# Redesigning an antibody Fv against a gp53-like domain

The target is the gp53-like domain-containing protein from Phascolarctobacterium faecium.

Target sequence: MVYKQWGYGNSESTQTFPIKFTNSVIGIYGSKRAINYEYTFAATSITNTNFFMSTRNAEGNSRVIACNWLAIGQ

Starting Fv, numbered sequentially along each chain: VH: QVHLQQSGAELLRPGTSVKMSCKASGYTFTDYPIGWTKQRPGHGLEWIGDIYPASGVANYNEKFKGKATLTADKSSSTAYMQFSSLTSEDSAIYYCARENYSEYSAQYSDYWGQGTSVTVSS VL: DIILTQDELSNPVTSGESVSISCRSSKSVLISDGLSDLNWFLQRPGQSPQLLIYLGSKRASGVSDRFSGSGSGTDFTLEISRVKAEDVGVYYCQQTRDIPYTFGGGTKLEIK

Modelled complex:
């Protein structure tokens, strides 16, 4: 059974899924919220309970950016 | 009750290195970056860079790249800045500050340490 | 780098009067929704900088309502009403739109 979870939070921190995925996380997708900054979303350190949300620019610099995210998994 | 406690004054010779500290308390250290700012008399304030304790990633002002090294120790809630190859131009007060963020992701430094005075004698 | 320019105050200010401090940016620091990545700090003699205003106009927690910020994009003003002795020091604007973050040169407030 594939299901979807979503959230909102600041990047450069761990985001916790509302409900633990029982099998695996298939993908995590995000977008910046109402901010015109040239930074790219990435999800790292993914577990069944959380992931690290990162936003970095082309120079490798980090910035805390508010993002919406969607996680798909089992 | 957020507090940033910086290490004491330093008197150093040219060509040596210095590592100064900024110990955070009263909040979750890994939730906020720590920024570093240089102040010389007559030269105002210069942002050196910041460190993200959760990831260990640092952003640098290009002017200080290769000169400054920013690190953080999560277990002691302490940020560090190391300067190499000291010259008289490095004589200044150095501040650490917690970088907060708005709902629009604007950054602002809401709490500052007391400063570390560095003097490089010729 | 974004350059912030602050004018000097020409004379010491009389206690109880109002004063305006300007900050001009070499590049727009506008972010979404007409808000700007511009902060204001006060550094009192012998002290660390203290945040007064962020987002160009939002007062930091615990800051007196005698301080107000205005402007957007490139031209910003800090207004101080009913100036008191505790307001003496140097006022800095700072942009955080682009790395490196930069400060204005500072505006010294003195009371006669």
């Amino acid at each position: 059974m594939v299901y979807k979870q979503w959230g909102y939070g600041n990047s450069e921190s761990t985001q916790t899924f509302p409900i633990k995925f029982t099998n695996s996380v298939i993908g995590i997708y995000g977008s910046k919220r109402a901010i015109n900054y040239e930074y790219t979303f990435a999800a790292t350190s993914i577990t069944n309970t959380n992931f690290f949300m990162s936003t970095r620019n082309a120079e490798g610099n980090s910035r805390v950016i508010a993002c919406n995210w969607l996680a798909i998994g089992q | 009750q957020v507090h940033l406690q910086q290490s004491g004054a330093e008197l150093l010779r040219p060509g040596t290195s210095v590592k100064m500290s900024c110990k955070a308390s009263g909040y979750t250290f890994t939730d906020y970056p720590i920024g570093w700012t240089k102040q010389r008399p007559g030269h105002g304030l210069e942002w050196i860079g910041d460190i993200y304790p959760a990831s260990g990633v640092a952003n640098y002002n290009e002017k200080f790249k290769g000169k400054a090294t920013l690190t953080a120790d999560k277990s002691s809630s302490t940020a560090y800045m190391q300067f190499s190859s000291l010259t008289s131009e490095d004589s200044a007060i150095y501040y650490c500050a917690r970088e907060n963020y708005s709902e629009y992701s604007a950054q602002y430094s809401d709490y500052w340490g007391q400063g570390t005075s560095v003097t490089v004698s010729s | 780098d974004i350059i912030l320019t602050q004018d000097e105050l020409s004379n010491p200010v009389t206690s109880g009067e109002s004063v305006s401090i300007s900050c001009r940016s070499s590049k727009s620091v506008l972010i979404s929704d007409g808000l700007s990545d511009l902060n204001w700090f006060l550094q009192r003699p012998g002290q660390s900088p203290q945040l007064l205003i962020y987002l160009g106009s939002k007062r930091a927690s615990g800051v007196s309502d005698r301080f107000s910020g205005s402007g957007s994009g490139t031209d910003f003003t800090l207004e101080i009403s009913r100036v008191k002795a505790e307001d003496v020091g140097v006022y800095y604007c700072q942009q955080t739109r682009d790395i490196p973050y930069t400060f204005g040169g500072g505006t010294k407030l003195e009371i006669k």

The structures and binding effects described here all come from computation, and none has been measured.

## VH A106V

VH A106, in CDR-H3, only grazes target Y37 and R63. With valine in its place, predicted affinity is about the same, so the starting Fv remains the working design. Valine is just as peripheral, although VH S105 now rests against target Y37 and VH Q107 against target R63.

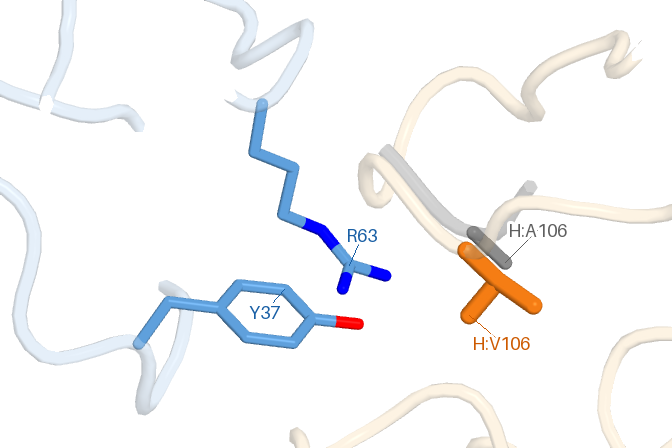
VH A106V, with the old side chain in gray, the new one in orange, and target Y37 and R63 in blue. Here and below, any dashes link polar atoms that lie close in one sampled model; the text follows the consensus of the predictions, so the two can differ.

## VL T96V

VL T96, in CDR-L3, hydrogen-bonds to target R63 through its backbone. Valine is predicted to be harmless but no help, and is not kept. The bond survives, as expected when it needs no side-chain hydroxyl, and the backbone of VL R97 also bonds to target R63.

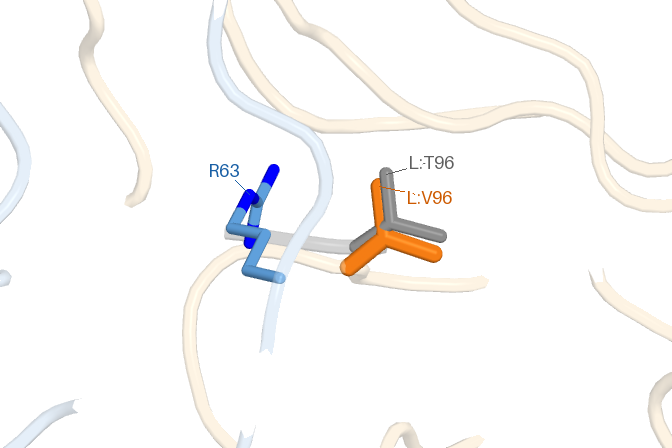
VL T96V beside target R63.

## VH S105K

This mutant puts lysine at VH S105, whose side chain hydrogen-bonds to the backbone of target A66 while its own backbone bonds to target R63. Computed binding goes down, and serine stays. No reliable bound structure emerges, but a long, positive side chain probably fits poorly where a small hydroxyl meets the target's backbone.

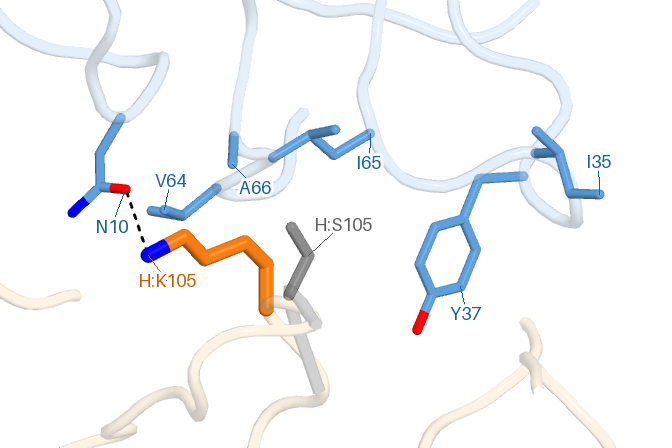
VH S105K with target N10, I35, Y37, V64, I65 and A66.

## VL D37Y

VL D37, in CDR-L1, forms a salt bridge with target R63 and a hydrogen bond with target Y37. Tyrosine here is strongly disfavored by the calculation and is dropped. The mutant cannot be placed on the target with confidence. The likely problem is that a bulky, neutral ring cannot balance the arginine's charge.

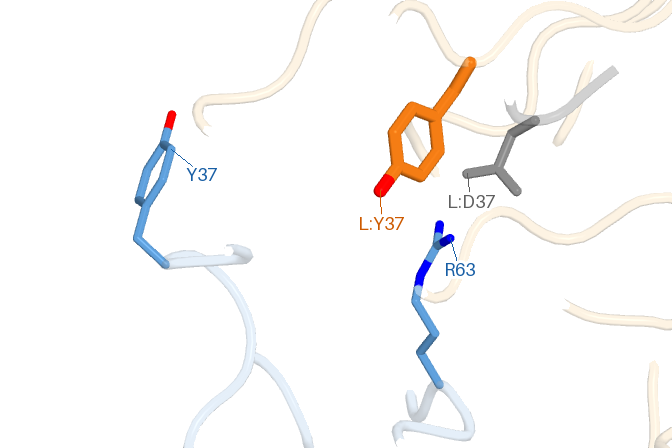
VL D37Y with target Y37 and R63.

## VH Q107F + VL D37Y

The same replacement of the salt-bridging aspartate now comes with phenylalanine at VH Q107, which brushes target R63. Predicted affinity is far lower, and neither substitution is kept. The binding geometry is again uncertain. VL D37Y could explain the loss by itself, and the phenylalanine does not rescue it.

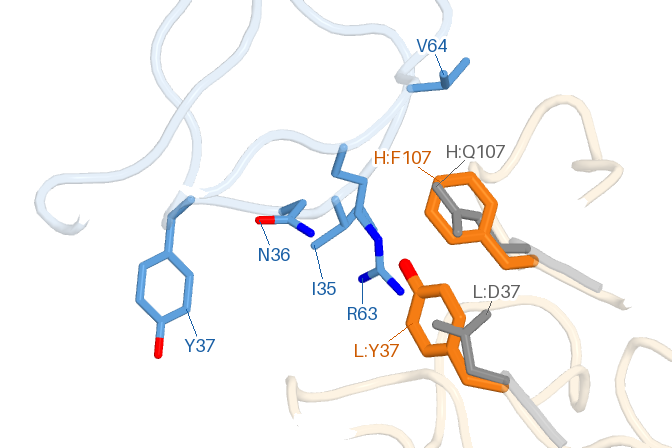
VH Q107F + VL D37Y with target I35, N36, Y37, R63 and V64.

## VH Y52W + VL R97Q

VH Y52, in CDR-H2, lies against target E12, S62 and V64 and hydrogen-bonds to the S62 backbone. VL R97, in CDR-L3, bonds to the backbone of target N36 and leans on target Y37. With tryptophan and glutamine in their respective places, the modelled interface deteriorates, so the pair is set aside.

Tryptophan adds contact with target R63 but lacks the hydrogen bond, and glutamine hardly reaches its neighbors. VH S55 loses contact with target F52, while VH S105 settles against target Y37 and I65. Either the larger ring or the loss of arginine could be responsible.

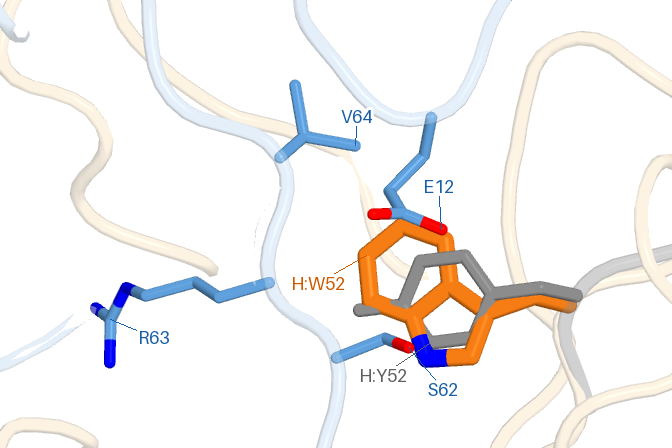
VH Y52W with target E12, S62, R63 and V64.

## VH A106E + VL S32W

Glutamate replaces VH A106, on the fringe of target Y37 and R63, and tryptophan replaces VL S32, which skims target I35. Computed binding is essentially unchanged, and neither is carried forward. The glutamate remains peripheral and the tryptophan only brushes target A34 and N36, so neither seems to find a useful partner.

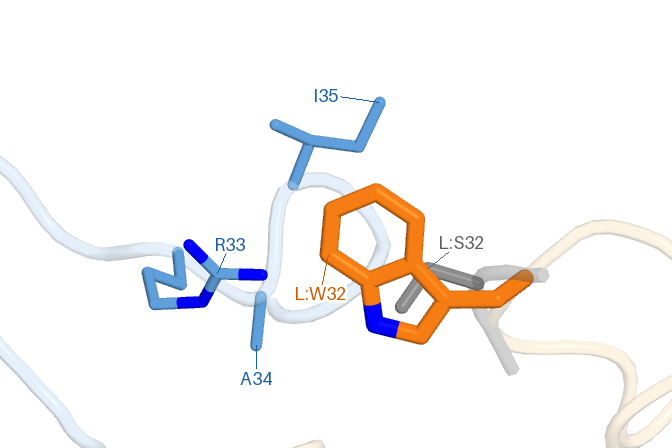
VL S32W near target R33, A34 and I35.

## VH Y52F

Phenylalanine removes just the hydroxyl from VH Y52, which bonds to the backbone of target S62 and sits against target E12, S62 and V64. The modelled interface improves, and this mutant becomes the working design.

The ring keeps its packing without the hydrogen bond, and VL D37 now also nestles against target Y37. A hydroxyl must shed water to enter an interface, and this one's bond may not have repaid that cost.

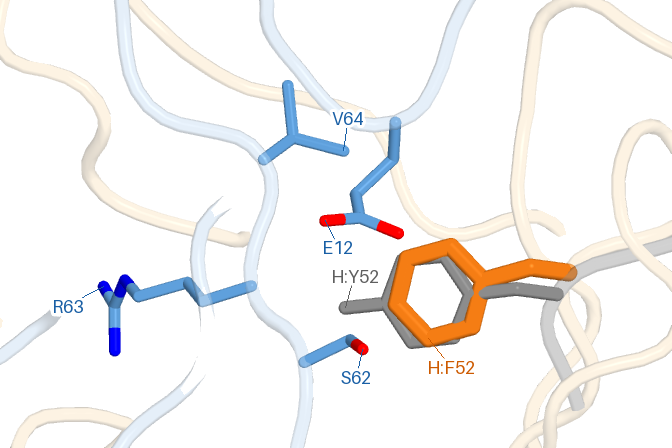
VH Y52F with target E12, S62, R63 and V64.

## VH N59L

VH N59, also in CDR-H2, contacts target N61 and S62 and hydrogen-bonds to the S62 backbone. Leucine is predicted to be harmful, so asparagine stays. Although similar in size, leucine retains only the contact with target N61. Unlike the hydroxyl at VH 52, this polar group appears to earn its place.

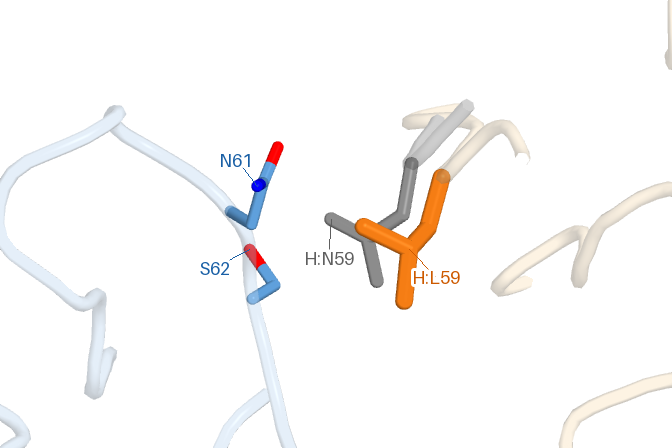
VH N59L beside target N61 and S62.

## VH A106G + VL R97L

Glycine replaces VH A106, still in slight contact with target Y37 and R63, and leucine replaces VL R97. In the current working design, that arginine lies along target N36 and Y37, bonds to the N36 backbone and forms a salt bridge with target E38. Computed binding goes down sharply, and the pair is discarded.

Leucine preserves the packing but none of the polar interactions. Nearby, the backbone of VL I31 trades a bond to target N36 for one to the backbone of target I35. Losing arginine's charged tip is a plausible cause, though glycine could also loosen CDR-H3.

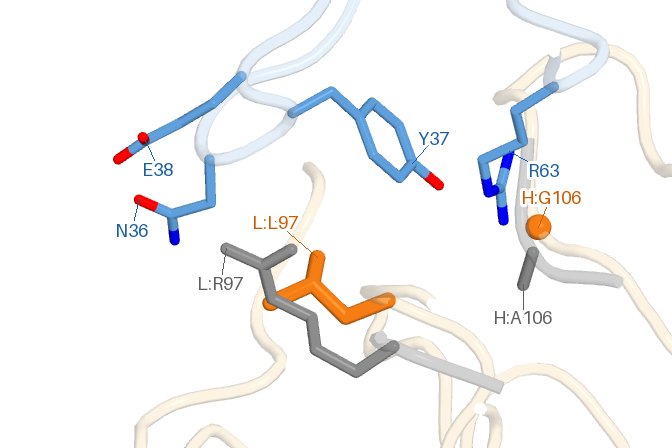
VH A106G + VL R97L with target N36, Y37, E38 and R63.

## VH P33T + VH N59L

VH P33, in CDR-H1 at the edge of target V64, becomes threonine, while leucine again replaces the asparagine facing target N61 and S62. Predicted affinity is lower, and the working design stands. Threonine makes little contact with target V64, and leucine again loses its hold on target S62. Since VH N59L is disfavored alone, this says little about threonine.

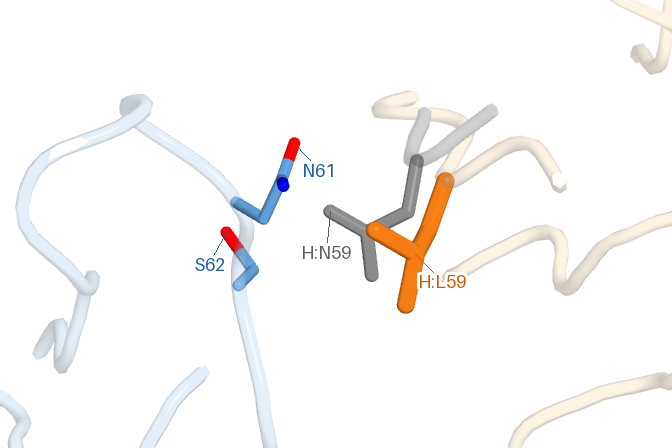
VH N59L with target N61 and S62.

## VL D37Y + VL R97F

Aromatic rings replace VL D37, the partner of target Y37 and R63, and VL R97, the partner of target N36, Y37 and E38. The modelled interface deteriorates severely, and both charged residues are retained.

The new tyrosine rests against target R63, while the phenylalanine only skims target N36 and R63. The salt bridges and side-chain hydrogen bonds at these positions disappear, as does the bond from the VL I31 backbone to target N36. Ring packing seems a poor exchange for this polar network.

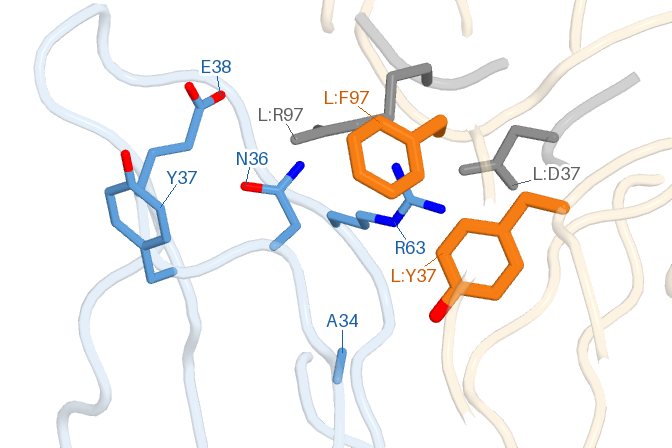
VL D37Y + VL R97F with target A34, N36, Y37, E38 and R63.

## VH A54E

VH A54, in CDR-H2, has only a glancing contact with target E12. Glutamate leaves predicted affinity about where it was and is not adopted. It lies against target S13, which suggests that this spot has room for a longer side chain but offers little in return.

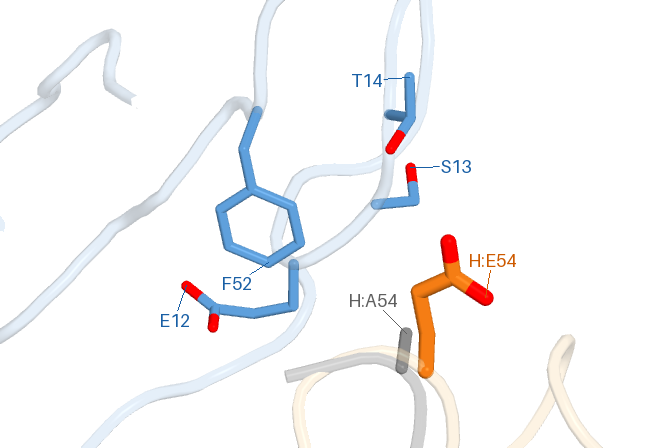
VH A54E with target E12, S13, T14 and F52.

## VH S55V

Next door, VH S55 sits against target F52. Changing it to valine is predicted to be very harmful, so serine remains. There is no trustworthy bound model to show why. Valine's branched side chain might crowd the target's ring or distort the CDR-H2 turn.

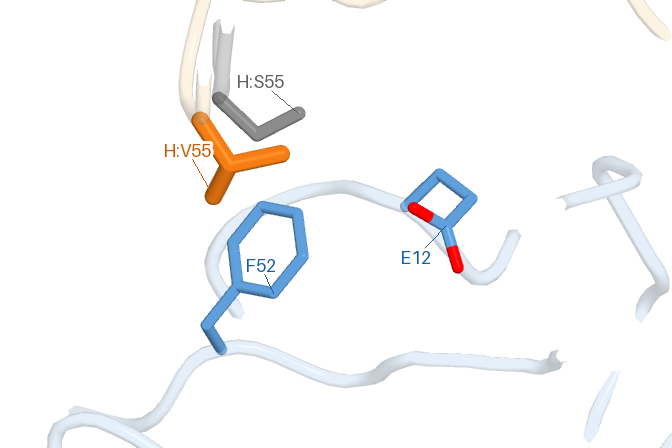
VH S55V with target E12 and F52.

## VL L30Q

VL L30, in CDR-L1, is only marginally in contact with target N36. The calculation is indifferent to glutamine here, and leucine stays. Glutamine is equally detached, which probably explains the tolerance, although VL R97 no longer rests on target Y37.

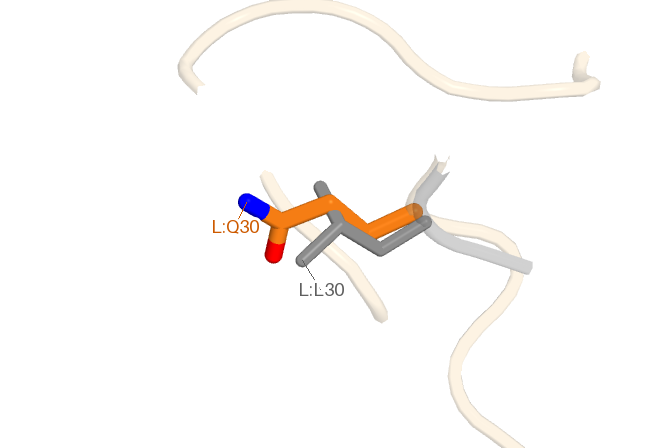
VL L30Q, with no target residue close enough to be drawn.

## VH P33F

This mutant puts phenylalanine at VH P33, which lightly contacts target V64. Computed binding goes down, and the substitution is dropped.

The ring does reach target R63 and V64, and VH V57 meets target R56. However, VH F52 loses contact with target S62, VH S105 loses its bond to target A66, and VL D37 loses its packing against target Y37. The added bulk seems to make contacts at the expense of better ones.

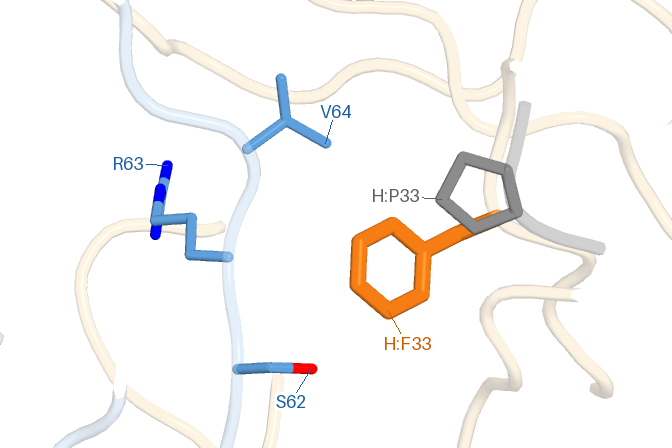
VH P33F with target S62, R63 and V64.

## VH P33L

Leucine now replaces the same proline beside target V64. It too is disfavored by the calculation, and proline stays. Leucine makes no more of target V64 than proline did. VH Q107 gains contact with target R63, while VH S55 loses contact with target F52. Proline's value may lie in its compact shape and its restraint on the backbone.

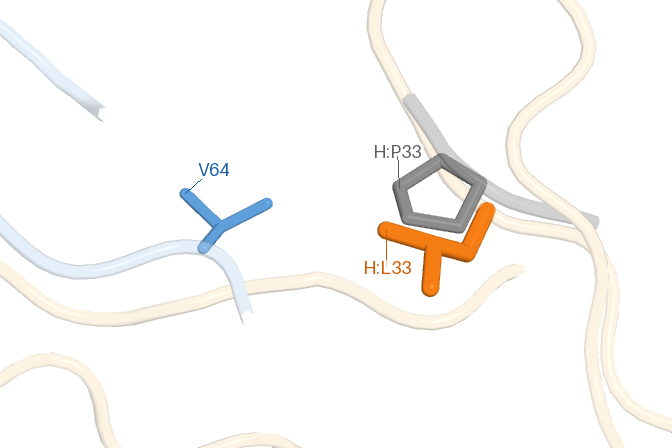
VH P33L beside target V64.

## VH S102D + VL S32D

Aspartate replaces both VH S102, which has no consistent target contact, and VL S32, which now grazes target N36. Predicted affinity is higher, and both substitutions enter the working design.

VL D32 hydrogen-bonds to target N36 and to the backbone of target I35, whereas VH D102 still has no steady partner. VH F52 gains contact with target R63, and VL D37 loses its packing against target Y37. The new bonds are the likeliest explanation, since a short carboxylate readily accepts hydrogen bonds from amide groups, but neither substitution is tested alone.

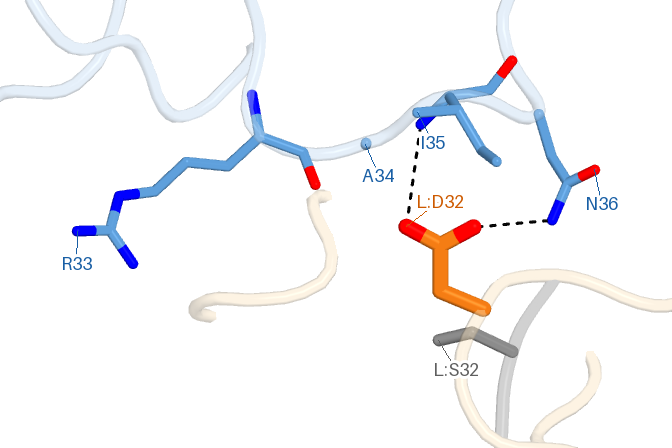
VL S32D with target R33, A34, I35 and N36.

## The resulting design

The best design overall carries VH Y52F + VH S102D + VL S32D. Its predicted affinity is far higher than that of the starting Fv, and its interface is modelled with confidence.

Final sequence: VH: QVHLQQSGAELLRPGTSVKMSCKASGYTFTDYPIGWTKQRPGHGLEWIGDIFPASGVANYNEKFKGKATLTADKSSSTAYMQFSSLTSEDSAIYYCARENYDEYSAQYSDYWGQGTSVTVSS VL: DIILTQDELSNPVTSGESVSISCRSSKSVLIDDGLSDLNWFLQRPGQSPQLLIYLGSKRASGVSDRFSGSGSGTDFTLEISRVKAEDVGVYYCQQTRDIPYTFGGGTKLEIK

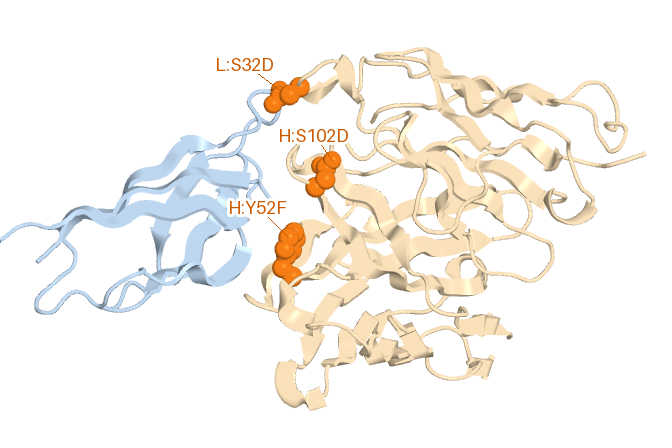
The whole final complex, with the target in pale blue, the binder in pale orange and the side chains that differ from the start as orange spheres.

## What this target wants from a binder

On the VL side, the predictions favor charged and hydrogen-bonding partners for the target's loops. Target R63 takes a salt bridge from VL D37 and bonds from the backbones of VL T96 and VH S105. The target stretch from I35 to Y37 is met by VL D32, D37 and R97, with VL I31 adding nonpolar contact. The aspartate at VL 32 is supported only in combination with VH S102D.

On the VH side, they favor a close fit. Phenylalanine at VH 52 covers target E12, S62 and R63, while VH P33 and Y101 meet target V64. Small polar residues complete the surface: VH N59 and S105 bond to the target's backbone, and VH S55 sits against target F52.

The calculations argue against larger side chains at VH 33, 55 and 105, leucine at VH 59 and tyrosine at VL 37. Every mutant lacking VL R97 is also disfavored, though each carries another substitution. The neutral changes at VH 54, VH 106, VL 30 and VL 96 suggest some latitude there, with no predicted gain. Overall, the predictions favor preserving the polar network around target N36, Y37 and R63, and avoiding bulk that adds contact by disturbing the existing fit.